# Mutations in an antibody Fv directed at RelE/StbE

The target was a bacterial mRNA interferase of the RelE/StbE family. The site engaged by the Fv comprised its N-terminal segment, a neighbouring acidic turn between strands, and a helical patch.

Target sequence: MPFEILYHPDVKLYDLQNIDKKTREKIKNVIEKRLRVAPQHYGKPLRKTLKGYWKLRVGDYRVVFKISGDEIWILGIIHRKDVY

Starting Fv: VH: DVQLQESGPSLVKPSQTLSLTCSVTGDSVKKRGFSWIRKFPGNRLEYMGYVYSRGTTYYNPSLKSRISITRDTSKNQYYLDLNSVTTEDTATYYCANNQLTYWGQGTLVTVSA VL: DIVLTQSPATLSVTPGNSVSLSCRASQSIEPILHWYQQKSHESPRLLIKFANELESGIPSRFSGSGSGTDFTLSINSVETEDFGMYFCQQYWEYTVTFGGGTKLEIK

Folding the sequences together gives this model.
């Protein structure tokens, strides 16, 4: 059951700018390999104020995403140290 | 209740284009993704391609550039065009949702001179 | 492309006995494997999702196991309505592929 991966413009403009090219391609590859096929198996649901959103860990980064129909919206790619 | 129904010719000559229609009721081709699958004589299944709710398509590389999947969201239909057919394209053609939980009944298309 | 090899090609069984059907992938597909049943003159029917998750409305005599490259569909106490073709399917790569099928027939 393949999902279409869609990146929020802010992720392209802000989150990815602070990540080197090699690491960006690794993160995108994991997103499109894991979330495209099984977002609920590889991701973990968020709770409380972020109920309805999901996270996926890729190395030192967290990917925040939402599932809508056959679409996966990538809403944040955040370094672990910057979650504070 | 989702229902899918294939329609089109049952006989196509070699080198022509096979064109099929899938009519969808109980769901929306604008809001959901849909697929084409075929079953050859001898029971081998081949996933031909799919279209997402936003209109983006994916095609099986084995069909190269011969395949096209399109939609008419106002009619709630999606279409298969397979160009330059040969007798090897003789199969039962199915439309289905991308989750493959709802399938049409299938339509046999014979490619013969 | 990822090749799914199903074995045996044909499996003859007396109703009431249990069977296992094999699907082997040419590379790891983790649990991204589904099982379908197709009876004569019918469309395929989803049985098992993600290797081991029973689809709603499917009898509990069906079960699935495996991960990586080796997957099994088990039918406990085969019933007469179970005869037909069984296919495994993967979509780990962009190109979706099916196994060659196993025909389950009455002995």
């Amino acid at each position: 059951m393949p999902f279409e991966i869609l990146y929020h413009p802010d992720v392209k403009l802000y989150d990815l700018q602070n990540i080197d090219k090699k690491t960006r391609e690794k993160i995108k590859n994991v997103i499109e390999k894991r979330l495209r096929v099984a977002p609920q198996h590889y991701g973990k649901p968020l709770r409380k104020t972020l109920k309805g959103y999901w996270k996926l860990r890729v190395g030192d980064y967290r990917v925040v995403f939402k599932i809508s129909g056959d679409e996966i919206w990538i809403l944040g790619i955040i370094h672990r140290k910057d979650v504070y | 209740d989702v229902q899918l129904q294939e329609s089109g010719p049952s006989l196509v000559k070699p080198s022509q284009t096979l064109s099929l229609t899938c009519s969808v009721t109980g769901d929306s081709v604008k809001k959901r993704g849909f697929s084409w699958i075929r079953k050859f004589p001898g029971n081998r299944l081949e996933y031909m391609g799919y279209v997402y709710s936003r209109g983006t398509t994916y095609y099986n590389p084995s069909l190269k550039s011969r395949i096209s999947i399109t939609r008419d969201t106002s009619k709630n239909q999606y279409y298969l065009d397979l160009n330059s057919v040969t007798t090897e394209d003789t199969a039962t053609y199915y439309c289905a949702n991308n989750q493959l939980t709802y399938w049409g009944q299938g339509t046999l298309v014979t490619v013969s001179a | 492309d990822i090749v799914l090899t199903q074995s045996p090609a044909t499996l003859s069984v007396t109703p009431g006995n249990s069977v296992s059907l094999s699907c082997r992938a040419s590379q790891s597909i983790e649990p991204i494997l589904h099982w379908y049943q197709q009876k004569s003159h019918e469309s395929p029917r989803l049985l098992i999702k993600f290797a081991n998750e029973l689809e709603s409305g499917i009898p509990s005599r069906f079960s699935g196991s495996g991960s990586g490259t080796d997957f099994t569909l088990s039918i406990n106490s085969v019933e007469t309505e179970d005869f037909g073709m069984y296919f495994c399917q993967q979509y780990w790569e962009y190109t979706v592929t099916f196994g060659g099928g196993t025909k389950l027939e009455i002995k």

All structures were modelled, and every outcome reflects a computed assessment of the interface, not a measured affinity. Binder residues carry the prefix H: (heavy chain) or L: (light chain), whereas target residues have none. Numbering runs sequentially along each chain.

## Step 1: L:K49R

The L:K49R mutation scored about level with the starting design and was not retained. Neither lysine nor arginine made a lasting target contact from this framework position.

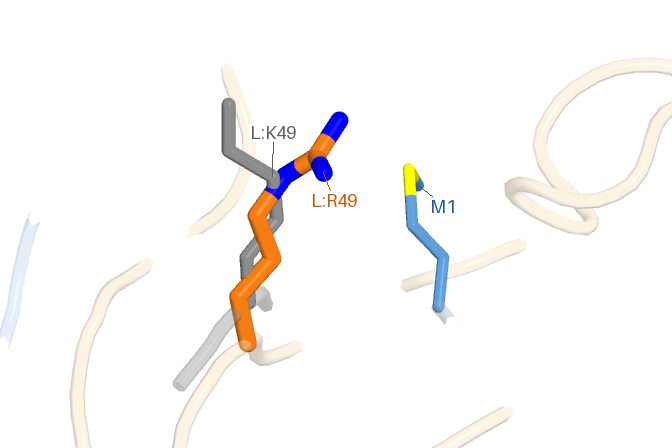
L:K49R beside target Met1, with the old side chain in gray, the new one in orange and the target in blue. Throughout, dashed lines are the polar contacts of just the one model drawn; only those that persist from model to model count as bonds in the text.

## Step 2: L:I32F

In CDR-L1, L:I32F was predicted to diminish binding. Isoleucine had rested against Val37, and phenylalanine also reached Ala38 and Tyr42. However, L:Glu30 lost its salt bridge to Arg34 and L:Tyr91 its hydrogen bond to the Val37 backbone, suggesting that the ring displaced its neighbours.

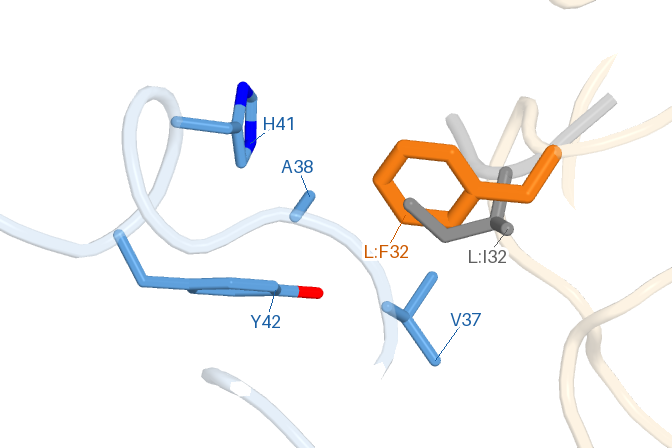
L:I32F with target Val37, Ala38, His41 and Tyr42.

## Step 3: H:Y52F

H:Y52F scored above the starting design and became the best design so far. The CDR-H2 tyrosine had lain against Phe3 and Glu4, hydrogen-bonding to the Phe3 backbone. Phenylalanine gave up that bond but extended its packing to Pro2 and Asp70, perhaps because the ring seated better without a hydroxyl.

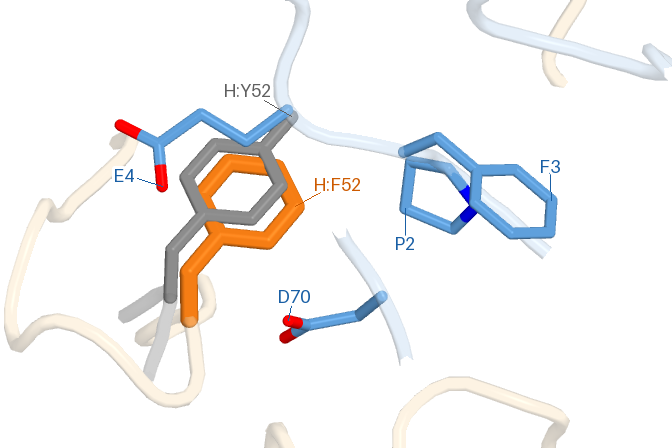
H:Y52F with target Pro2, Phe3, Glu4 and Asp70.

## Step 4: H:Q99R

With H:Q99R, the Fv scored below the best design so far. In CDR-H3, glutamine had only grazed Met1, whereas arginine lay against Phe3. Hydrogen bonds also formed from the H:Gly33 backbone to Asp70 and from H:Ser53 to Glu71. These gains did not explain the decline.

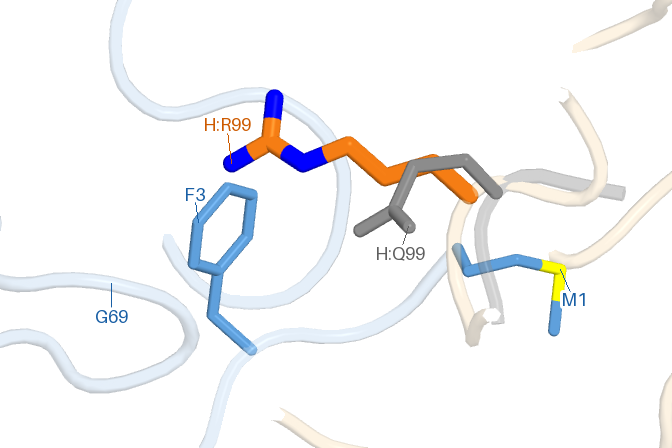
H:Q99R with target Met1, Phe3 and Gly69.

## Step 5: H:N98M

H:N98M left predicted binding essentially unchanged and was set aside. This CDR-H3 position exchanged a marginal contact with Met1 for packing against Pro2, and the H:Gly33 backbone bonded to Asp70, without evident benefit.

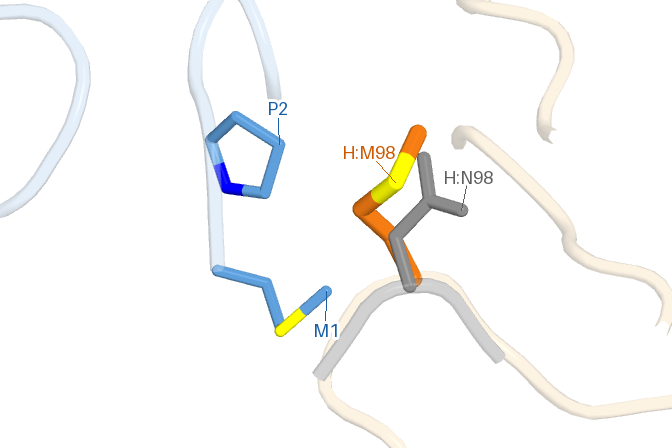
H:N98M with target Met1 and Pro2.

## Step 6: L:V96G

L:V96G scored on a par with the best design so far and was not kept. Neither residue engaged the target steadily from this CDR-L3 position. Elsewhere, H:Asn98 gained contacts with Met1 and Pro2, and L:Lys49 with Met1, possibly offsetting contacts that L:Tyr91 and L:Trp92 lost with Val37.

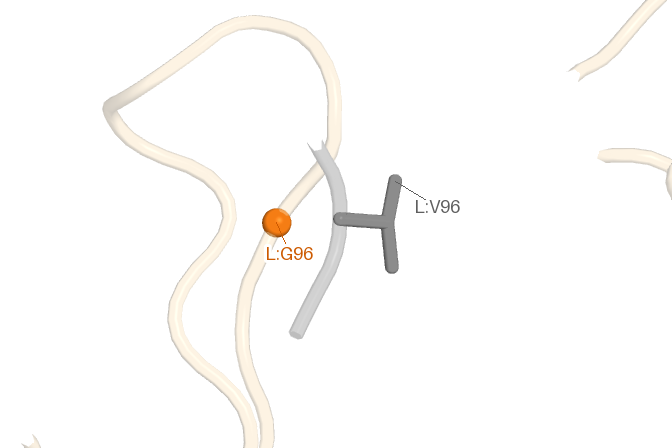
L:V96G, with no target residue near enough to be drawn.

## Step 7: H:G33N/H:Y50F/L:E53N

Together, H:G33N/H:Y50F/L:E53N were predicted to diminish binding. Where glycine had scarcely reached Asp70, H:Asn33 hydrogen-bonded to it and to the Pro2 backbone. H:Phe50 still met Pro2, while L:Asn53 lost a faint contact with His41. H:Arg32 gained a salt bridge to Asp70, but H:Phe52 no longer packed against Pro2 or Asp70. The loss could not be assigned to one mutation.

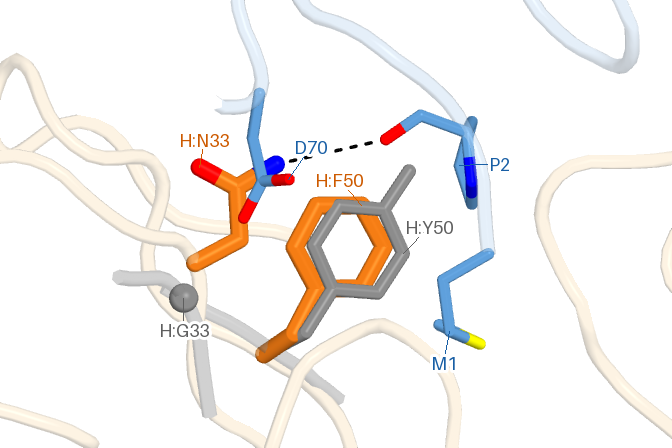
H:G33N/H:Y50F with target Met1, Pro2 and Asp70.

## Step 8: H:Y50R

H:Y50R scored far below the best design so far. Both side chains packed against Pro2 from CDR-H2, so the contacts offered no explanation. A flexible, charged arginine may be a poor substitute for an aromatic face against proline.

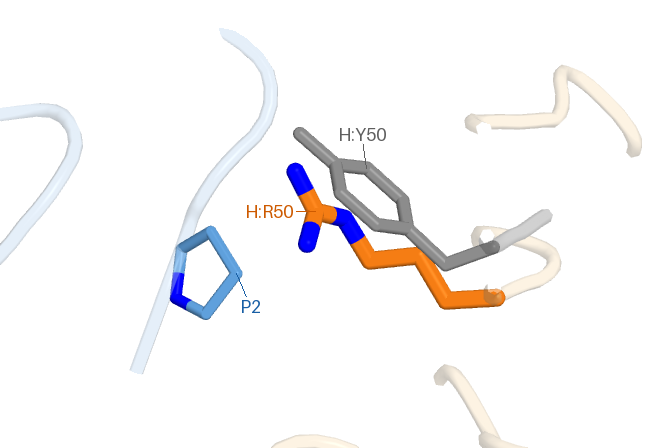
H:Y50R with target Pro2.

## Step 9: L:I32Y

Predicted binding diminished with L:I32Y. Tyrosine kept the contacts that isoleucine now made with Val37 and Tyr42, and added packing against Lys33 and a hydrogen bond to its backbone. Although L:Tyr94 gained a bond to Glu32, L:Glu30 lost its bond to Tyr42 and L:Trp92 left Val37. As with phenylalanine, extra bulk appeared to unsettle nearby contacts.

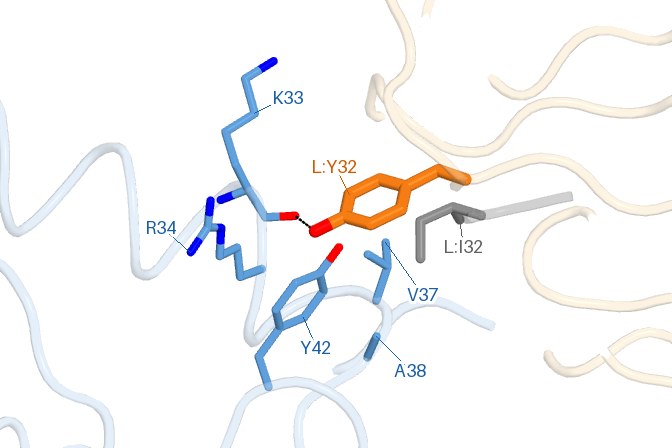
L:I32Y with target Lys33, Arg34, Val37, Ala38 and Tyr42.

## Step 10: H:R54F/H:N98Q/L:Y91F

The combination H:R54F/H:N98Q/L:Y91F was predicted to diminish binding sharply. Previously, H:Arg54 had contacted Leu6 and formed a salt bridge with Glu71, H:Asn98 had brushed Met1, and L:Tyr91 had engaged Met1, Arg36 and Val37. The mutant could not be placed reliably on the target, so a role for the lost charge or hydroxyl remained conjecture.

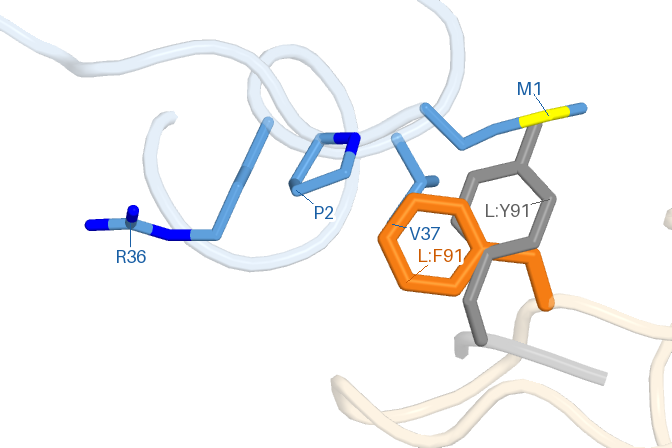
L:Y91F with target Met1, Pro2, Arg36 and Val37.

## Step 11: L:W92Y

In CDR-L3, L:W92Y scored below the best design so far. Tyrosine preserved tryptophan's contact with Lys33, but not its packing against Val37 or its backbone hydrogen bond to Arg36. The salt bridge from L:Glu30 to Arg34 also disappeared, and these losses together may have caused the decline.

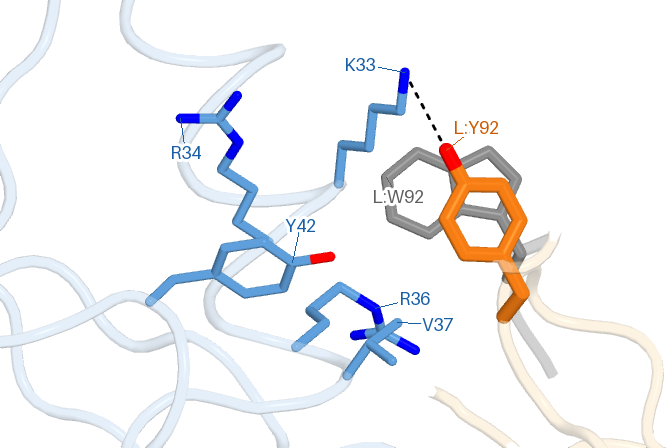
L:W92Y with target Lys33, Arg34, Arg36, Val37 and Tyr42.

## Step 12: H:Y50F

On its own, H:Y50F was predicted to diminish binding. The ring stayed against Pro2, but L:Trp92 lost its contacts with Lys33 and Arg36, while L:Tyr94 gained a hydrogen bond to Arg36. The hydroxyl may therefore have helped indirectly, by positioning the neighbouring light-chain loop.

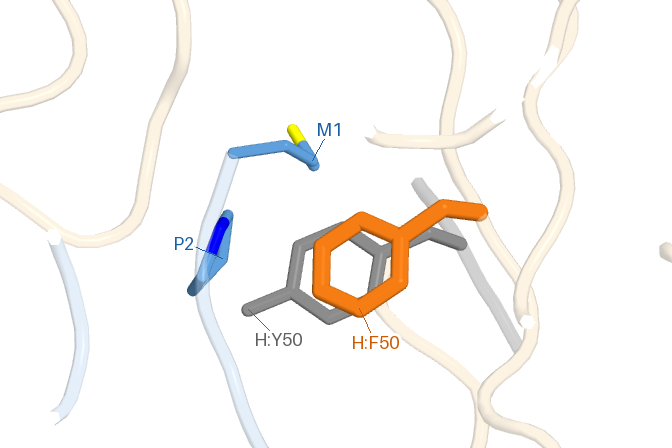
H:Y50F with target Met1 and Pro2.

## Step 13: H:N98L/H:Q99R/L:Y91S

H:N98L/H:Q99R/L:Y91S was predicted to boost binding, and all three mutations were carried forward with H:Y52F. Both heavy-chain positions had previously only skimmed Met1. H:Leu98 now packed against Pro2 and Asp70, while H:Arg99 lay against Met1 and Phe3, hydrogen-bonded to the Met1 and Pro2 backbone, and formed a salt bridge with Asp70. L:Ser91 surrendered tyrosine's hydrogen bonds and hardly reached Met1 or Val37. H:Ser53 switched from Asp70 to Glu71, and the H:Gly33 backbone bonded to Asp70.

Because H:Q99R alone had been unfavourable, its effect seemed to depend on context. The smaller L:Ser91 may have made room around Met1, although no variant isolated this effect.

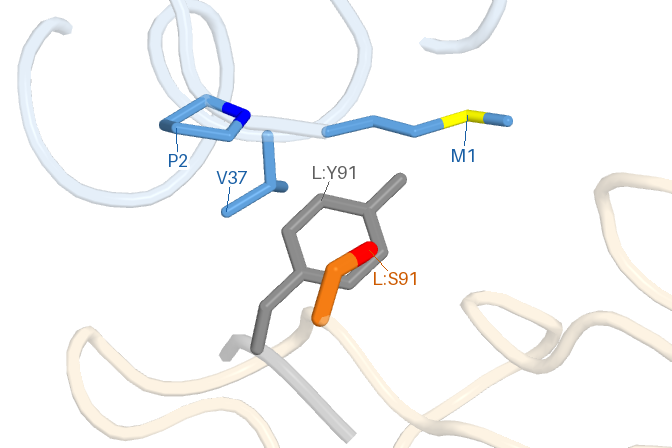
L:Y91S with target Met1, Pro2 and Val37.

## Step 14: H:T56D/H:R99K/L:S91T

The H:T56D/H:R99K/L:S91T variant scored below the best design so far. H:Asp56 replaced a hydrogen bond to Glu4 with a nearby like charge. H:Lys99 kept the Asp70 salt bridge but none of arginine's N-terminal contacts, while L:Thr91 gained a bond to the Met1 backbone. Repulsion and loss of the guanidinium group were both plausible causes.

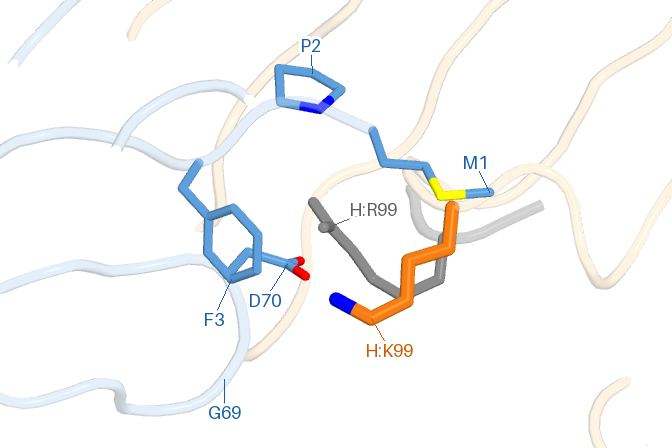
H:R99K with target Met1, Pro2, Phe3, Gly69 and Asp70.

## Step 15: H:F52D

H:F52D was predicted to diminish binding severely, and no dependable model of the complex emerged. Phenylalanine had covered Pro2, Phe3 and Glu4. Aspartate probably sacrificed that packing while bringing negative charge to an already acidic surface.

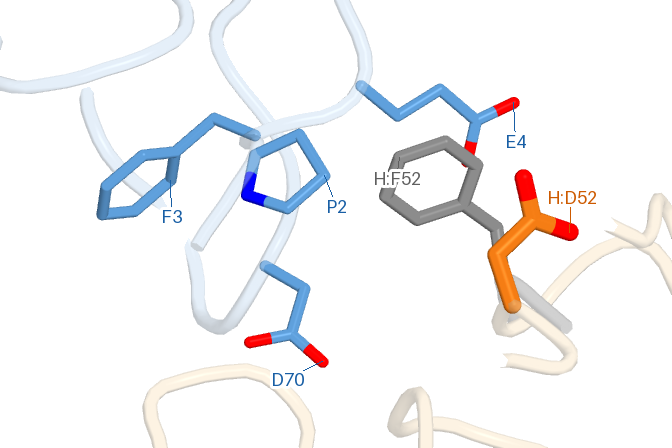
H:F52D with target Pro2, Phe3, Glu4 and Asp70.

## Step 16: L:W92I

L:W92I made little difference to predicted binding and was not adopted. In this background tryptophan contacted only Lys33, whereas isoleucine made a backbone hydrogen bond to Arg36. The large ring thus appeared dispensable in this setting.

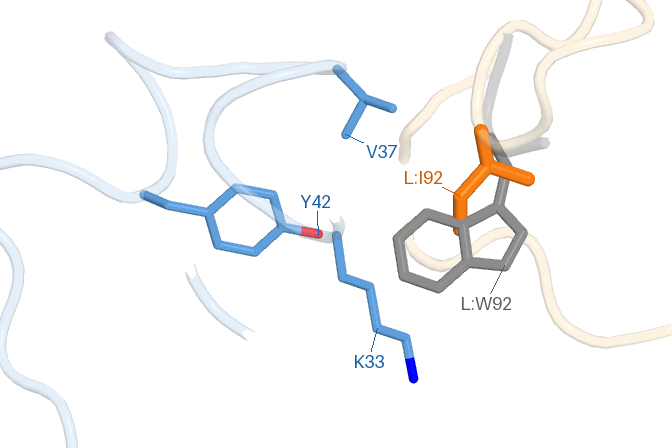
L:W92I with target Lys33, Val37 and Tyr42.

## Step 17: L:P31F

L:P31F scored above the best design so far and was retained. The CDR-L1 proline had met only His41, but phenylalanine spanned Ala38, His41 and Tyr42. His41 also gained packing from L:Phe50 and a hydrogen bond from L:Glu53. Fuller coverage of the helical patch probably accounted for the gain.

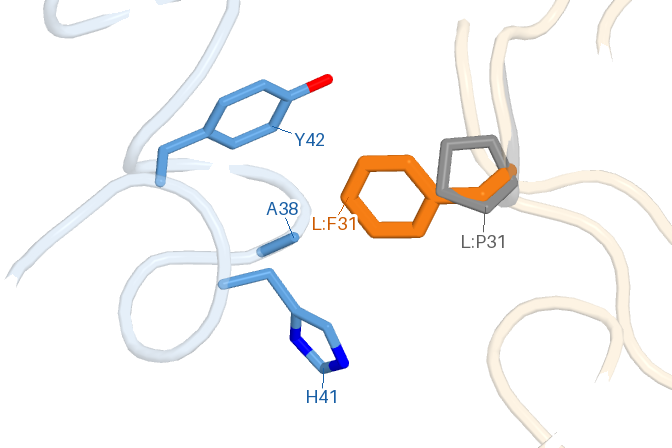
L:P31F with target Ala38, His41 and Tyr42.

## The resulting design

The best design overall combined H:Y52F/H:N98L/H:Q99R with L:P31F/L:Y91S. It scored far above the starting Fv, and its interface was modelled with confidence.

Final Fv: VH: DVQLQESGPSLVKPSQTLSLTCSVTGDSVKKRGFSWIRKFPGNRLEYMGYVFSRGTTYYNPSLKSRISITRDTSKNQYYLDLNSVTTEDTATYYCANLRLTYWGQGTLVTVSA VL: DIVLTQSPATLSVTPGNSVSLSCRASQSIEFILHWYQQKSHESPRLLIKFANELESGIPSRFSGSGSGTDFTLSINSVETEDFGMYFCQQSWEYTVTFGGGTKLEIK

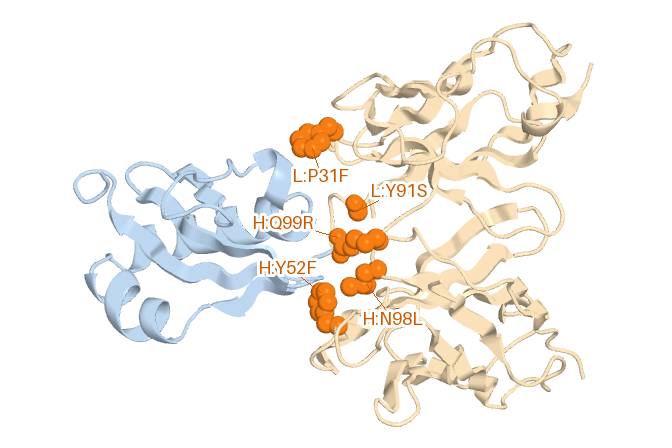
The final complex, with the target in pale blue, the binder in pale orange and the side chains that differ from the start as orange spheres.

## What the target wants from a binder

Around the target's N-terminus, the predictions favoured aromatic packing, specifically from H:Tyr50 and H:Phe52. They also favoured H:Leu98, H:Arg99 and the small L:Ser91 as a set, with arginine reaching both the N-terminal backbone and Asp70. In the final model, basic and hydroxyl side chains met the acidic residues: H:Arg32 at Asp70, H:Ser53 and H:Arg54 at Glu71, and H:Thr56 at Glu4. On the helical patch, the preferred arrangement was an aromatic L:Phe31 over Ala38, His41 and Tyr42, beside a compact L:Ile32 on Val37.

The predictions argued most clearly against replacing H:Tyr50 with arginine or H:Phe52 with aspartate. They also disfavoured aromatic replacements for L:Ile32, tyrosine in place of L:Trp92, loss of the H:Tyr50 hydroxyl and, less certainly, an acid facing Glu4. Added contacts were not sufficient in themselves, since several mutations enlarged their own footprint yet were predicted to diminish binding.